# Substitutions in a minibinder against 4a-hydroxytetrahydrobiopterin dehydratase

The target is a bacterial 4a-hydroxytetrahydrobiopterin dehydratase.

Target sequence: MVRRSTGERNIEEDKSTLSTAEVDEALASLDGWTRDGLMIQRDFVLANFSQITAFLQHVVGTIAAQNHHPDFSLDTGSRTVAVAVTTHSEGGITQADIDFAKALNAWIP

Starting binder sequence: SPKEQFIELVNLLLKEGIITEEEADRLRDMIRNLSLEEFVEELLHAERRVKDPVAAKVLRFMAAAMKEQMNQ

This is the structural model for those sequences.
Amino acid sequence: MVRRSTGERNIEEDKSTLSTAEVDEALASLDGWTRDGLMIQRDFVLANFSQITAFLQHVVGTIAAQNHHPDFSLDTGSRTVAVAVTTHSEGGITQADIDFAKALNAWIP
Amino acid sequence: SPKEQFIELVNLLLKEGIITEEEADRLRDMIRNLSLEEFVEELLHAERRVKDPVAAKVLRFMAAAMKEQMNQ
């Protein structure tokens, strides 16, 4: 019986930390996202309460679809959602973080 | 409407298994039945009691958003 290894990960590229050059290249096509140390981050400025709740629904859906969890918070004074992602188990930025950011940038208010 | 959007969010959390059915029932009752001030207080209490960290962040986010709505 061939045992399936629990060591088999998602696609290898999704779990490997990206080099600085690879992150910079990915960020060049991701409006609003910047590197902050071992994380990428973007602030999403929203027009009103309805957009805030709709964006939150999109974040939750993305978490569920990708099984990847950002840090996020709301600044109520500026209606800004701050999102930061990293791959804690790898200690850095991976393709999973880039894919998460792409999904958030695809959201249409 | 804001209430519909909160209810949709609760239903999404339940569908994805992030909260339990009992938690979803309580949250939906809160959205329907409490004053805005009571709702914010109860969201913060619920945030401390849920086990899933995504759920906790969502509830804290909802409390902050509702508080901003009240201060217009």
């Amino acid at each position: 019986m061939v045992r399936r290894s629990t060591g088999e990960r998602n696609i290898e590229e999704d779990k490997s930390t990206l080099s600085t050059a690879e992150v910079d290249e990915a960020l060049a096509s991701l409006d609003g996202w910047t590197r902050d140390g071992l994380m990428i981050q973007r602030d999403f400025v929203l027009a009103n309460f309805s957009q805030i709740t709709a964006f939150l629904q999109h974040v939750v859906g993305t978490i569920a679809a990708q099984n990847h969890h950002p840090d996020f918070s709301l600044d109520t004074g500026s209606r800004t959602v701050a999102v930061a992602v990293t791959t804690h188990s790898e200690g850095g930025i991976t393709q999973a973080d880039i894919d998460f950011a792409k999904a958030l940038n695809a959201w249409i208010p | 409407s804001p209430k519909e959007q909160f209810i949709e969010l609760v239903n999404l959390l339940l569908k994805e298994g992030i909260i339990t059915e009992e938690e979803a029932d309580r949250l939906r009752d809160m959205i329907r039945n409490l004053s805005l001030e009571e709702f914010v207080e109860e969201l913060l209490h619920a945030e401390r009691r849920v086990k899933d960290p995504v759920a906790a962040k969502v509830l804290r986010f909802m409390a902050a958003a509702m508080k901003e709505q009240m201060n217009q």

Nothing here is measured in a lab: the structures and the effect of each substitution are all computed predictions.

## 1. K57L

K57L, in the binder's fourth helix, sharply decreases predicted affinity relative to the starting design. Binder Lys57 forms a salt bridge with target Asp71, hydrogen-bonds to the backbone of Pro70 and lies against Phe72. Leucine can supply neither polar interaction, which plausibly accounts for the loss, although the variant cannot be placed reliably on the target. The starting design remains the current lead.

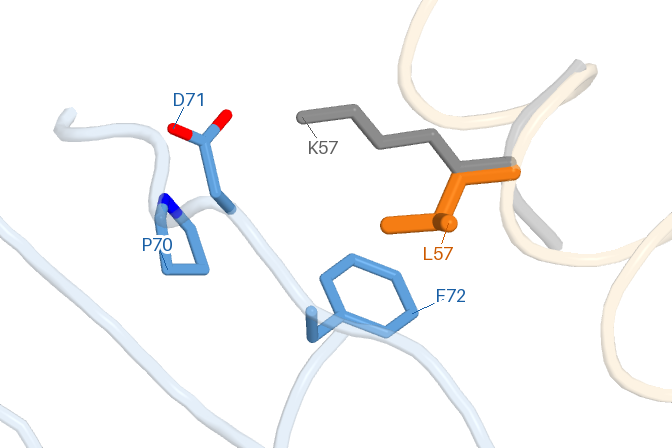
K57L overlaid on the earlier design's pose, with the old side chain in gray, the new one in orange and target Pro70, Asp71 and Phe72 in blue. Throughout, dashed lines are the polar contacts of just the one model drawn; the text follows the consensus of the predictions, so the two can differ.

## 2. Q5S/F61W

With Q5S/F61W, predicted affinity falls steeply, and the pair is dropped. Binder Gln5, in helix 1, hydrogen-bonds to target Ser50 and Thr53, while Phe61, in helix 4, sits among target Ile52, Leu56, Phe72, Ser73, Leu74 and Val81. Serine may be too short to reach its partners, or tryptophan too large for that mostly hydrophobic pocket. The variant's binding mode is uncertain, and the effects cannot be separated.

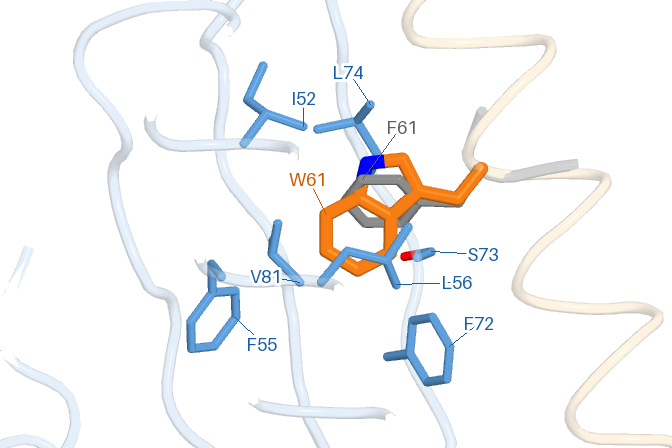
F61W with target Ile52, Phe55, Leu56, Phe72, Ser73, Leu74 and Val81.

## 3. L12F/L13P

The helix 1 pair L12F/L13P leaves predicted affinity about the same. Both original leucines touch target Val60. Binder Phe12 retains only the contact with target Gln57, and Pro13 has no consistent partner. Binder Gln5 also shifts, losing target Thr53 and its bond to the Ser50 backbone while gaining Phe49. Proline usually strains a helix, so the tolerance is surprising, and the contacts do not readily explain it. The leucines stay.

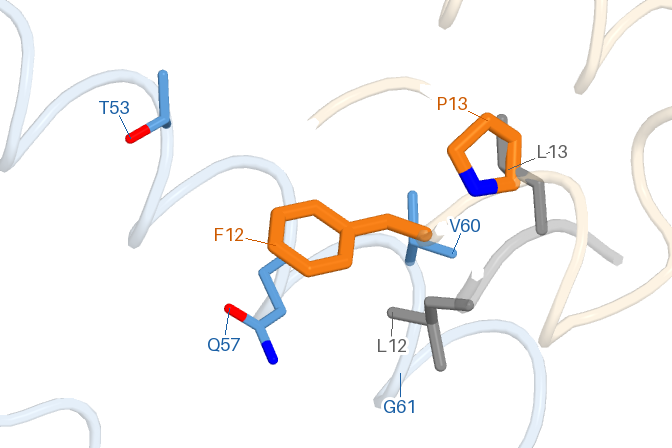
L12F/L13P with target Thr53, Gln57, Val60 and Gly61.

## 4. K57Q/A65G

Predicted affinity decreases with K57Q/A65G, both in helix 4. Binder Gln57 still rests on target Phe72 and hydrogen-bonds to its backbone, but the salt bridge to Asp71 is gone. Binder Ala65 sits against target Phe49, whereas glycine only grazes Phe49 and Leu74 and generally makes a helix less stable. Either the lost charge or the lost methyl group could be responsible, and neither substitution is kept.

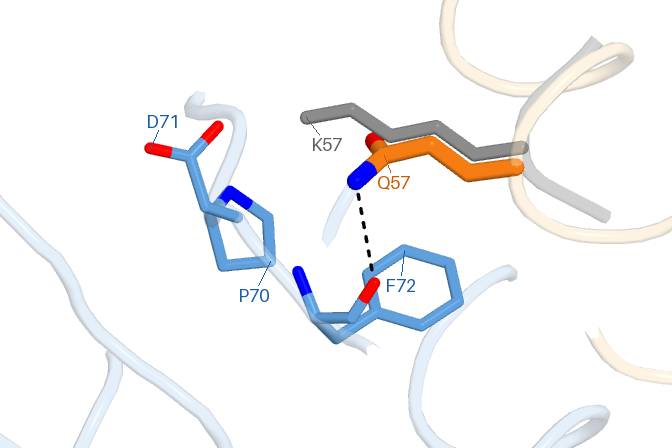
K57Q with target Pro70, Asp71 and Phe72.

## 5. E16L/V54Q

E16L/V54Q brings a large decrease in predicted affinity and is set aside. In the current lead, Glu16 of helix 1 touches target Ala64, and Val54 of helix 4 meets target Ile63 and His69. The variant removes a charge at one site and puts a longer, polar side chain into a packing contact at the other. Either might be costly, but there is no trustworthy model of the complex to inspect.

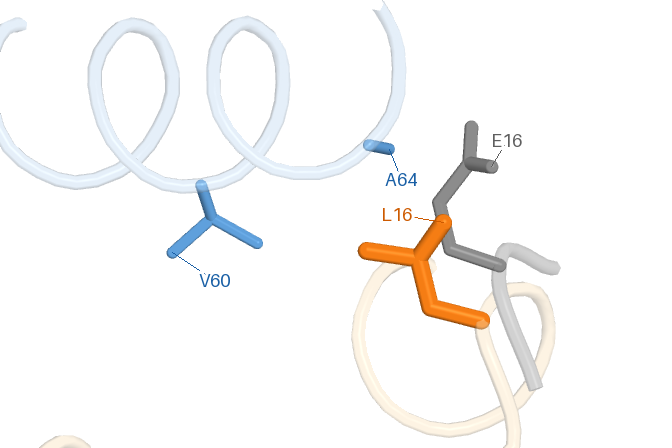
E16L with target Val60 and Ala64.

## 6. E8S/I18F

E8S/I18F increases predicted affinity, and this variant becomes the current lead. Binder position 8, in helix 1, only brushes target Gln57 as either glutamate or serine. The visible difference is in the following loop, where Ile18 scarcely reaches target Val60 but Phe18 settles against both Val60 and Ala64. The ring appears to extend hydrophobic coverage along the target helix, though this pair alone cannot assign the credit.

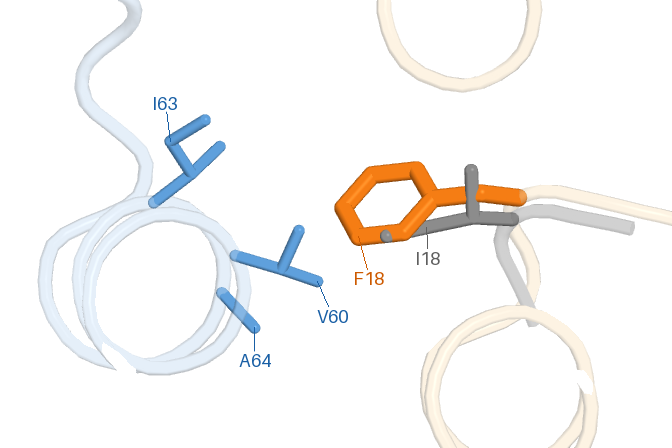
I18F with target Val60, Ile63 and Ala64.

## 7. L13R

L13R, in helix 1, lowers predicted affinity by a wide margin, so Leu13 is retained. Leucine contacts target Val60, while arginine finds no lasting partner. Its neighbors suffer too: binder Leu9 loses target Leu56, and binder Leu12 loses Val60, although helix 4 picks up some contacts. Since proline was tolerated here in variant 3, the trouble is probably a long, charged side chain beside a hydrophobic patch, more than the absence of leucine.

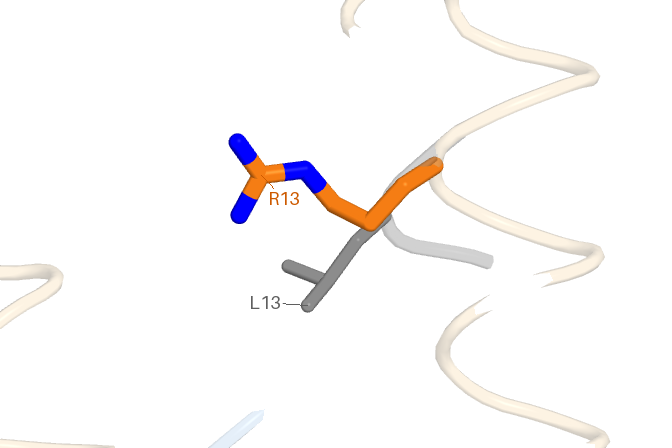
L13R with the old binder overlaid on the new pose and no target residue near enough to draw.

## 8. A64M/Q69M

Making A64M/Q69M in helix 4 has no appreciable effect on predicted affinity. Binder Met64 keeps alanine's contact with target Leu74 and reaches on to Thr76, while Met69 lies against target Phe49 as glutamine did. Extra nonpolar surface seems to offer little toward this end of the helix, and the current lead is unchanged.

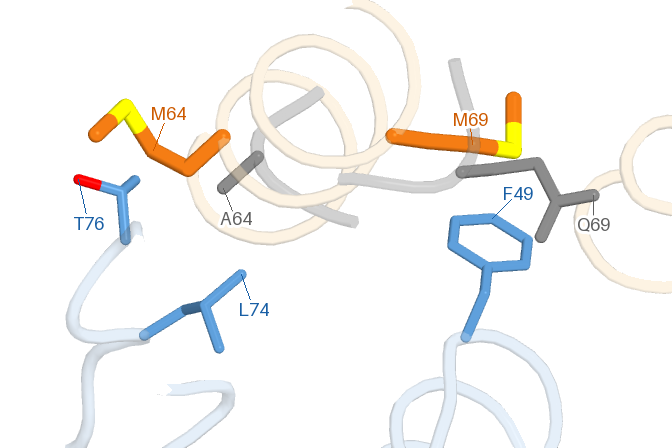
A64M/Q69M with target Phe49, Leu74 and Thr76.

## 9. E16W

Predicted affinity goes down with E16W, in helix 1. Tryptophan touches target Ala64 just as glutamate does, so the contacts do not explain the decrease. Variant 5 also put a hydrophobic residue here and fared poorly, albeit alongside another substitution. One reading is that this position is partly exposed and better served by a polar side chain. The binder keeps Glu16.

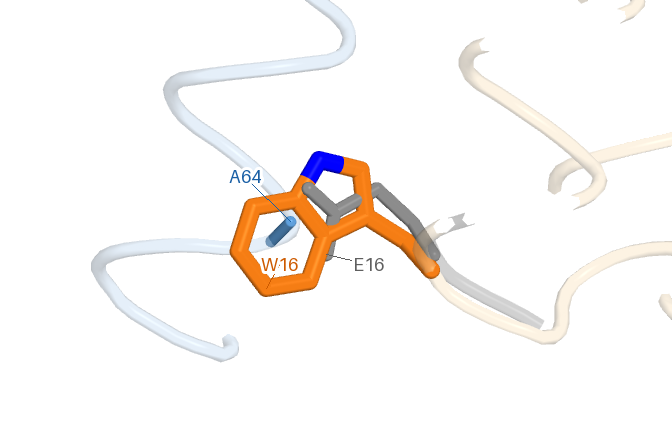
E16W with target Ala64.

## 10. P2V/K57R

P2V/K57R leaves predicted affinity essentially level and is not adopted. At the start of helix 1, valine takes over proline's contact with target Phe49. Binder Arg57 preserves the salt bridge to target Asp71 and the contact with Phe72, while elsewhere binder Leu13 slips off target Val60. Taken with the leucine and glutamine variants, this suggests that position 57 suits a long, positively charged hydrogen-bond donor.

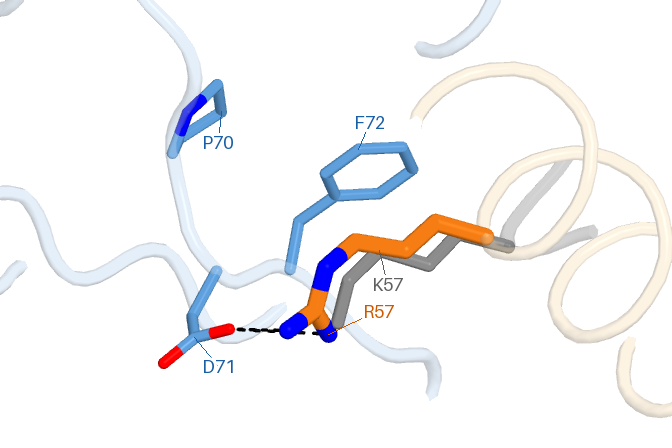
K57R with target Pro70, Asp71 and Phe72.

## 11. Q72I

At the binder's C-terminus, Q72I makes little difference to predicted affinity. Glutamine has only glancing encounters with target Asn48, Phe49 and Arg79, and isoleucine makes no persistent contact. This terminal residue is probably too peripheral for its chemistry to matter much, and it stays as glutamine.

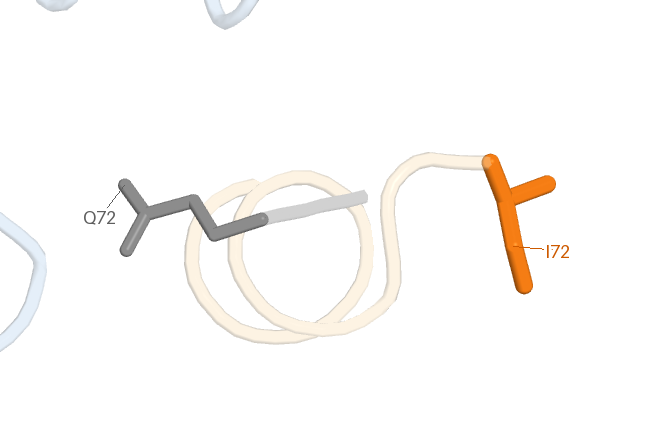
Q72I with the old binder overlaid on the new pose and no target residue within drawing range.

## 12. S8E

S8E, which restores the starting residue in helix 1, increases predicted affinity and is carried forward. Both side chains merely skim target Gln57, so direct contacts offer no explanation, though glutamate's greater helix propensity may help. The current lead now differs from the start only by I18F, which shows that the phenylalanine accounts for the gain in variant 6.

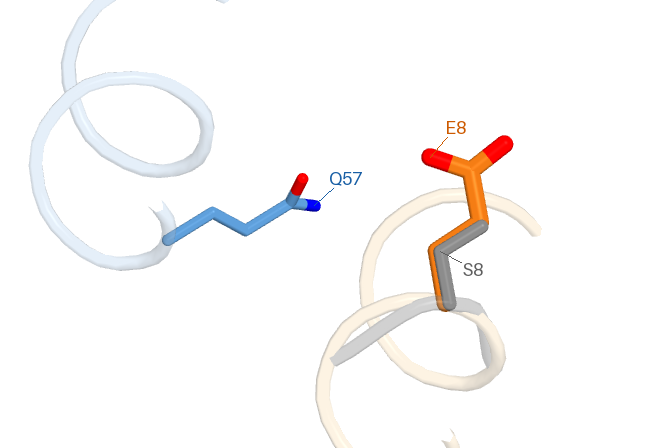
S8E with target Gln57.

## 13. L9M

With L9M, in helix 1, predicted affinity increases greatly, and the variant becomes the current lead. Methionine contacts the same target residues as leucine, Leu56 and Gln57, but its surroundings adjust. Binder Phe6 gains contact with target Phe49, binder Val58 reaches target Val60, and binder Lys57 hydrogen-bonds to the backbone of target Phe72. In exchange, binder Pro2 and Gln5 let go of target Phe49 and Thr53, respectively. The flexible, unbranched methionine may allow both binder helices to seat more snugly.

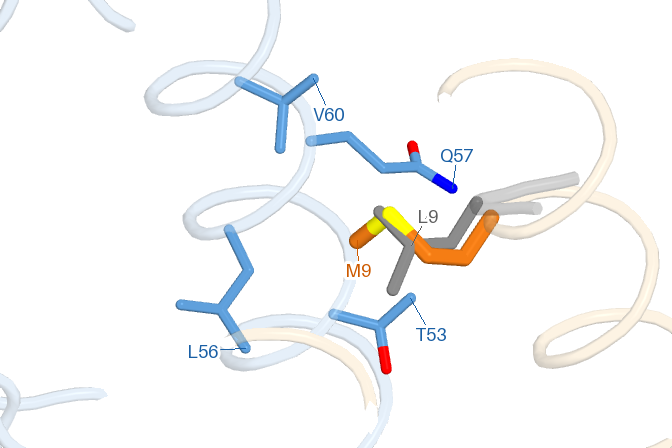
L9M with target Thr53, Leu56, Gln57 and Val60.

## 14. V58Y

V58Y, in helix 4, decreases predicted affinity severely and is discarded. Valine fits against target Val60 and Phe72. Tyrosine keeps these and adds Leu56, Val59 and Ile63, while binder Val54 loses its own contact with Ile63. Touching more residues need not mean a better fit: the ring probably crowds the site, and its hydroxyl would be poorly accommodated among such nonpolar neighbors.

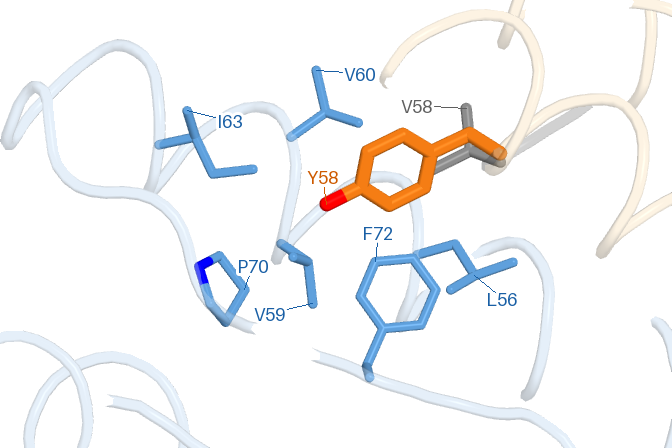
V58Y with target Leu56, Val59, Val60, Ile63, Pro70 and Phe72.

## 15. L12F

Predicted affinity holds steady when L12F is made on its own. The ring maintains the leucine's contacts from helix 1 to target Gln57 and Val60, and extends to Gly61. In keeping with variant 3, there seems to be room for a larger hydrophobic residue but no reward for it. The current lead retains Leu12.

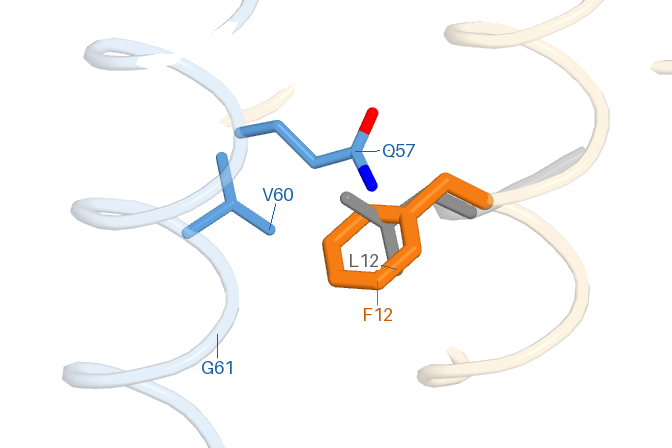
L12F with target Gln57, Val60 and Gly61.

## 16. Q5M/F61L

Q5M/F61L gives much the same predicted affinity and is not carried forward. Binder Met5 lies against target Phe49 and Ser50, giving up glutamine's hydrogen bond to Ser50. Binder Leu61 meets target Leu56, Phe72, Ser73 and Leu74, just as phenylalanine does. Neither that hydrogen bond nor the aromatic ring appears essential in this background, which points to side-chain size as a possible problem in variant 2.

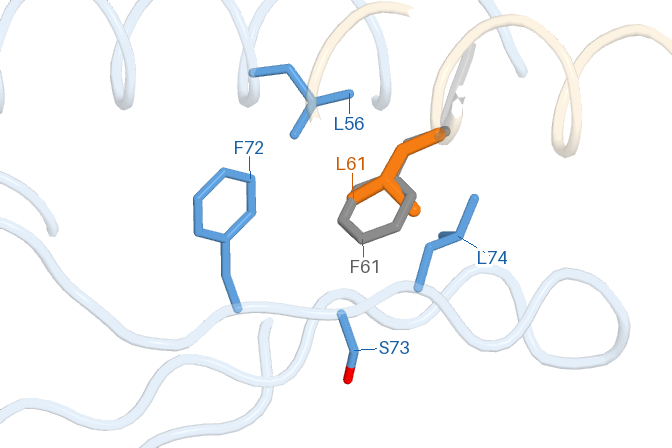
F61L with target Leu56, Phe72, Ser73 and Leu74.

## 17. V58I

V58I, in helix 4, leaves predicted affinity about where it was, so valine stays. Isoleucine keeps target Val60 and Phe72 and adds Leu56, while binder Val54 again loses target Ile63. That same loss accompanied tyrosine, so it is unlikely to explain variant 14 by itself. The site apparently accepts a slightly larger aliphatic group far more readily than a phenol ring.

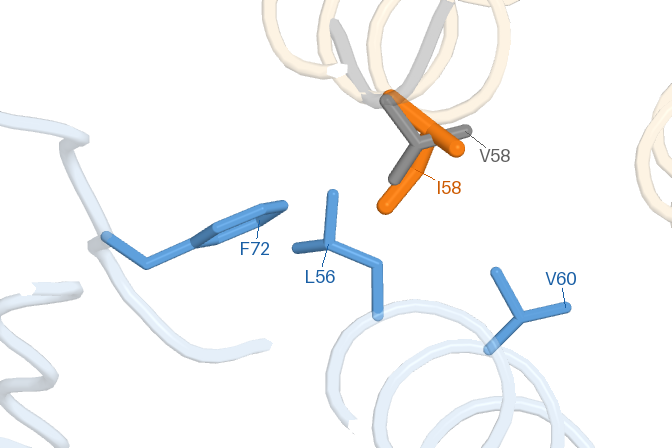
V58I with target Leu56, Val60 and Phe72.

## The resulting design and what the target wants

The best design overall is variant 13, which carries L9M/I18F relative to the start and has a far higher predicted affinity, with a confidently modelled interface.

Its sequence: SPKEQFIEMVNLLLKEGFITEEEADRLRDMIRNLSLEEFVEELLHAERRVKDPVAAKVLRFMAAAMKEQMNQ

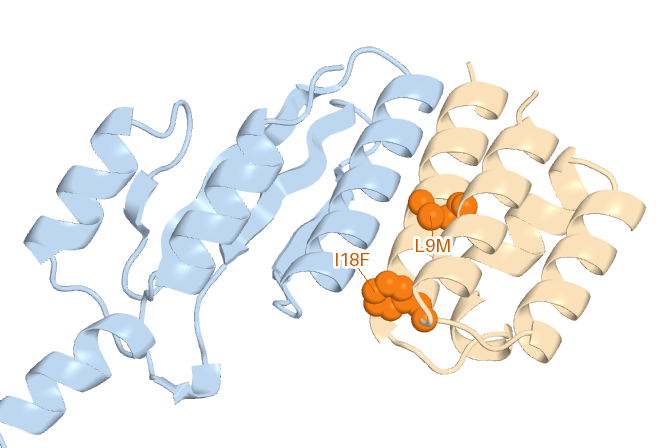
The whole final complex, with the target in pale blue, the binder in pale orange and the L9M/I18F side chains as orange spheres.

The predictions favor a largely hydrophobic face, built from binder helices 1 and 4, that covers the target's helical surface from Phe49 to Ala64 and its strand from Phe72 to Leu74. The clearest preferences are a flexible methionine at binder position 9, against target Leu56 and Gln57, and a phenylalanine at loop position 18, over target Val60, Ile63 and Ala64.

On helix 4, they favor a compact aliphatic residue at 58, phenylalanine or leucine at 61, and lysine or arginine at 57. In the best design, Lys57 engages the backbone of target Phe72 without the Asp71 salt bridge, so its reach and hydrogen bonding may matter as much as its charge. Binder Phe6, Ala65 and Met66 surround target Phe49. Glutamate is preferred at binder positions 8 and 16, for reasons the contacts leave open, while 2, 12, 64, 69 and 72 tolerate the replacements tried.

The single substitutions to avoid are arginine at 13, tryptophan at 16, leucine at 57 and tyrosine at 58, and serine at 8 also carries a cost. Q5S/F61W, E16L/V54Q and K57Q/A65G all decrease predicted affinity too, but that evidence applies only to the pairs.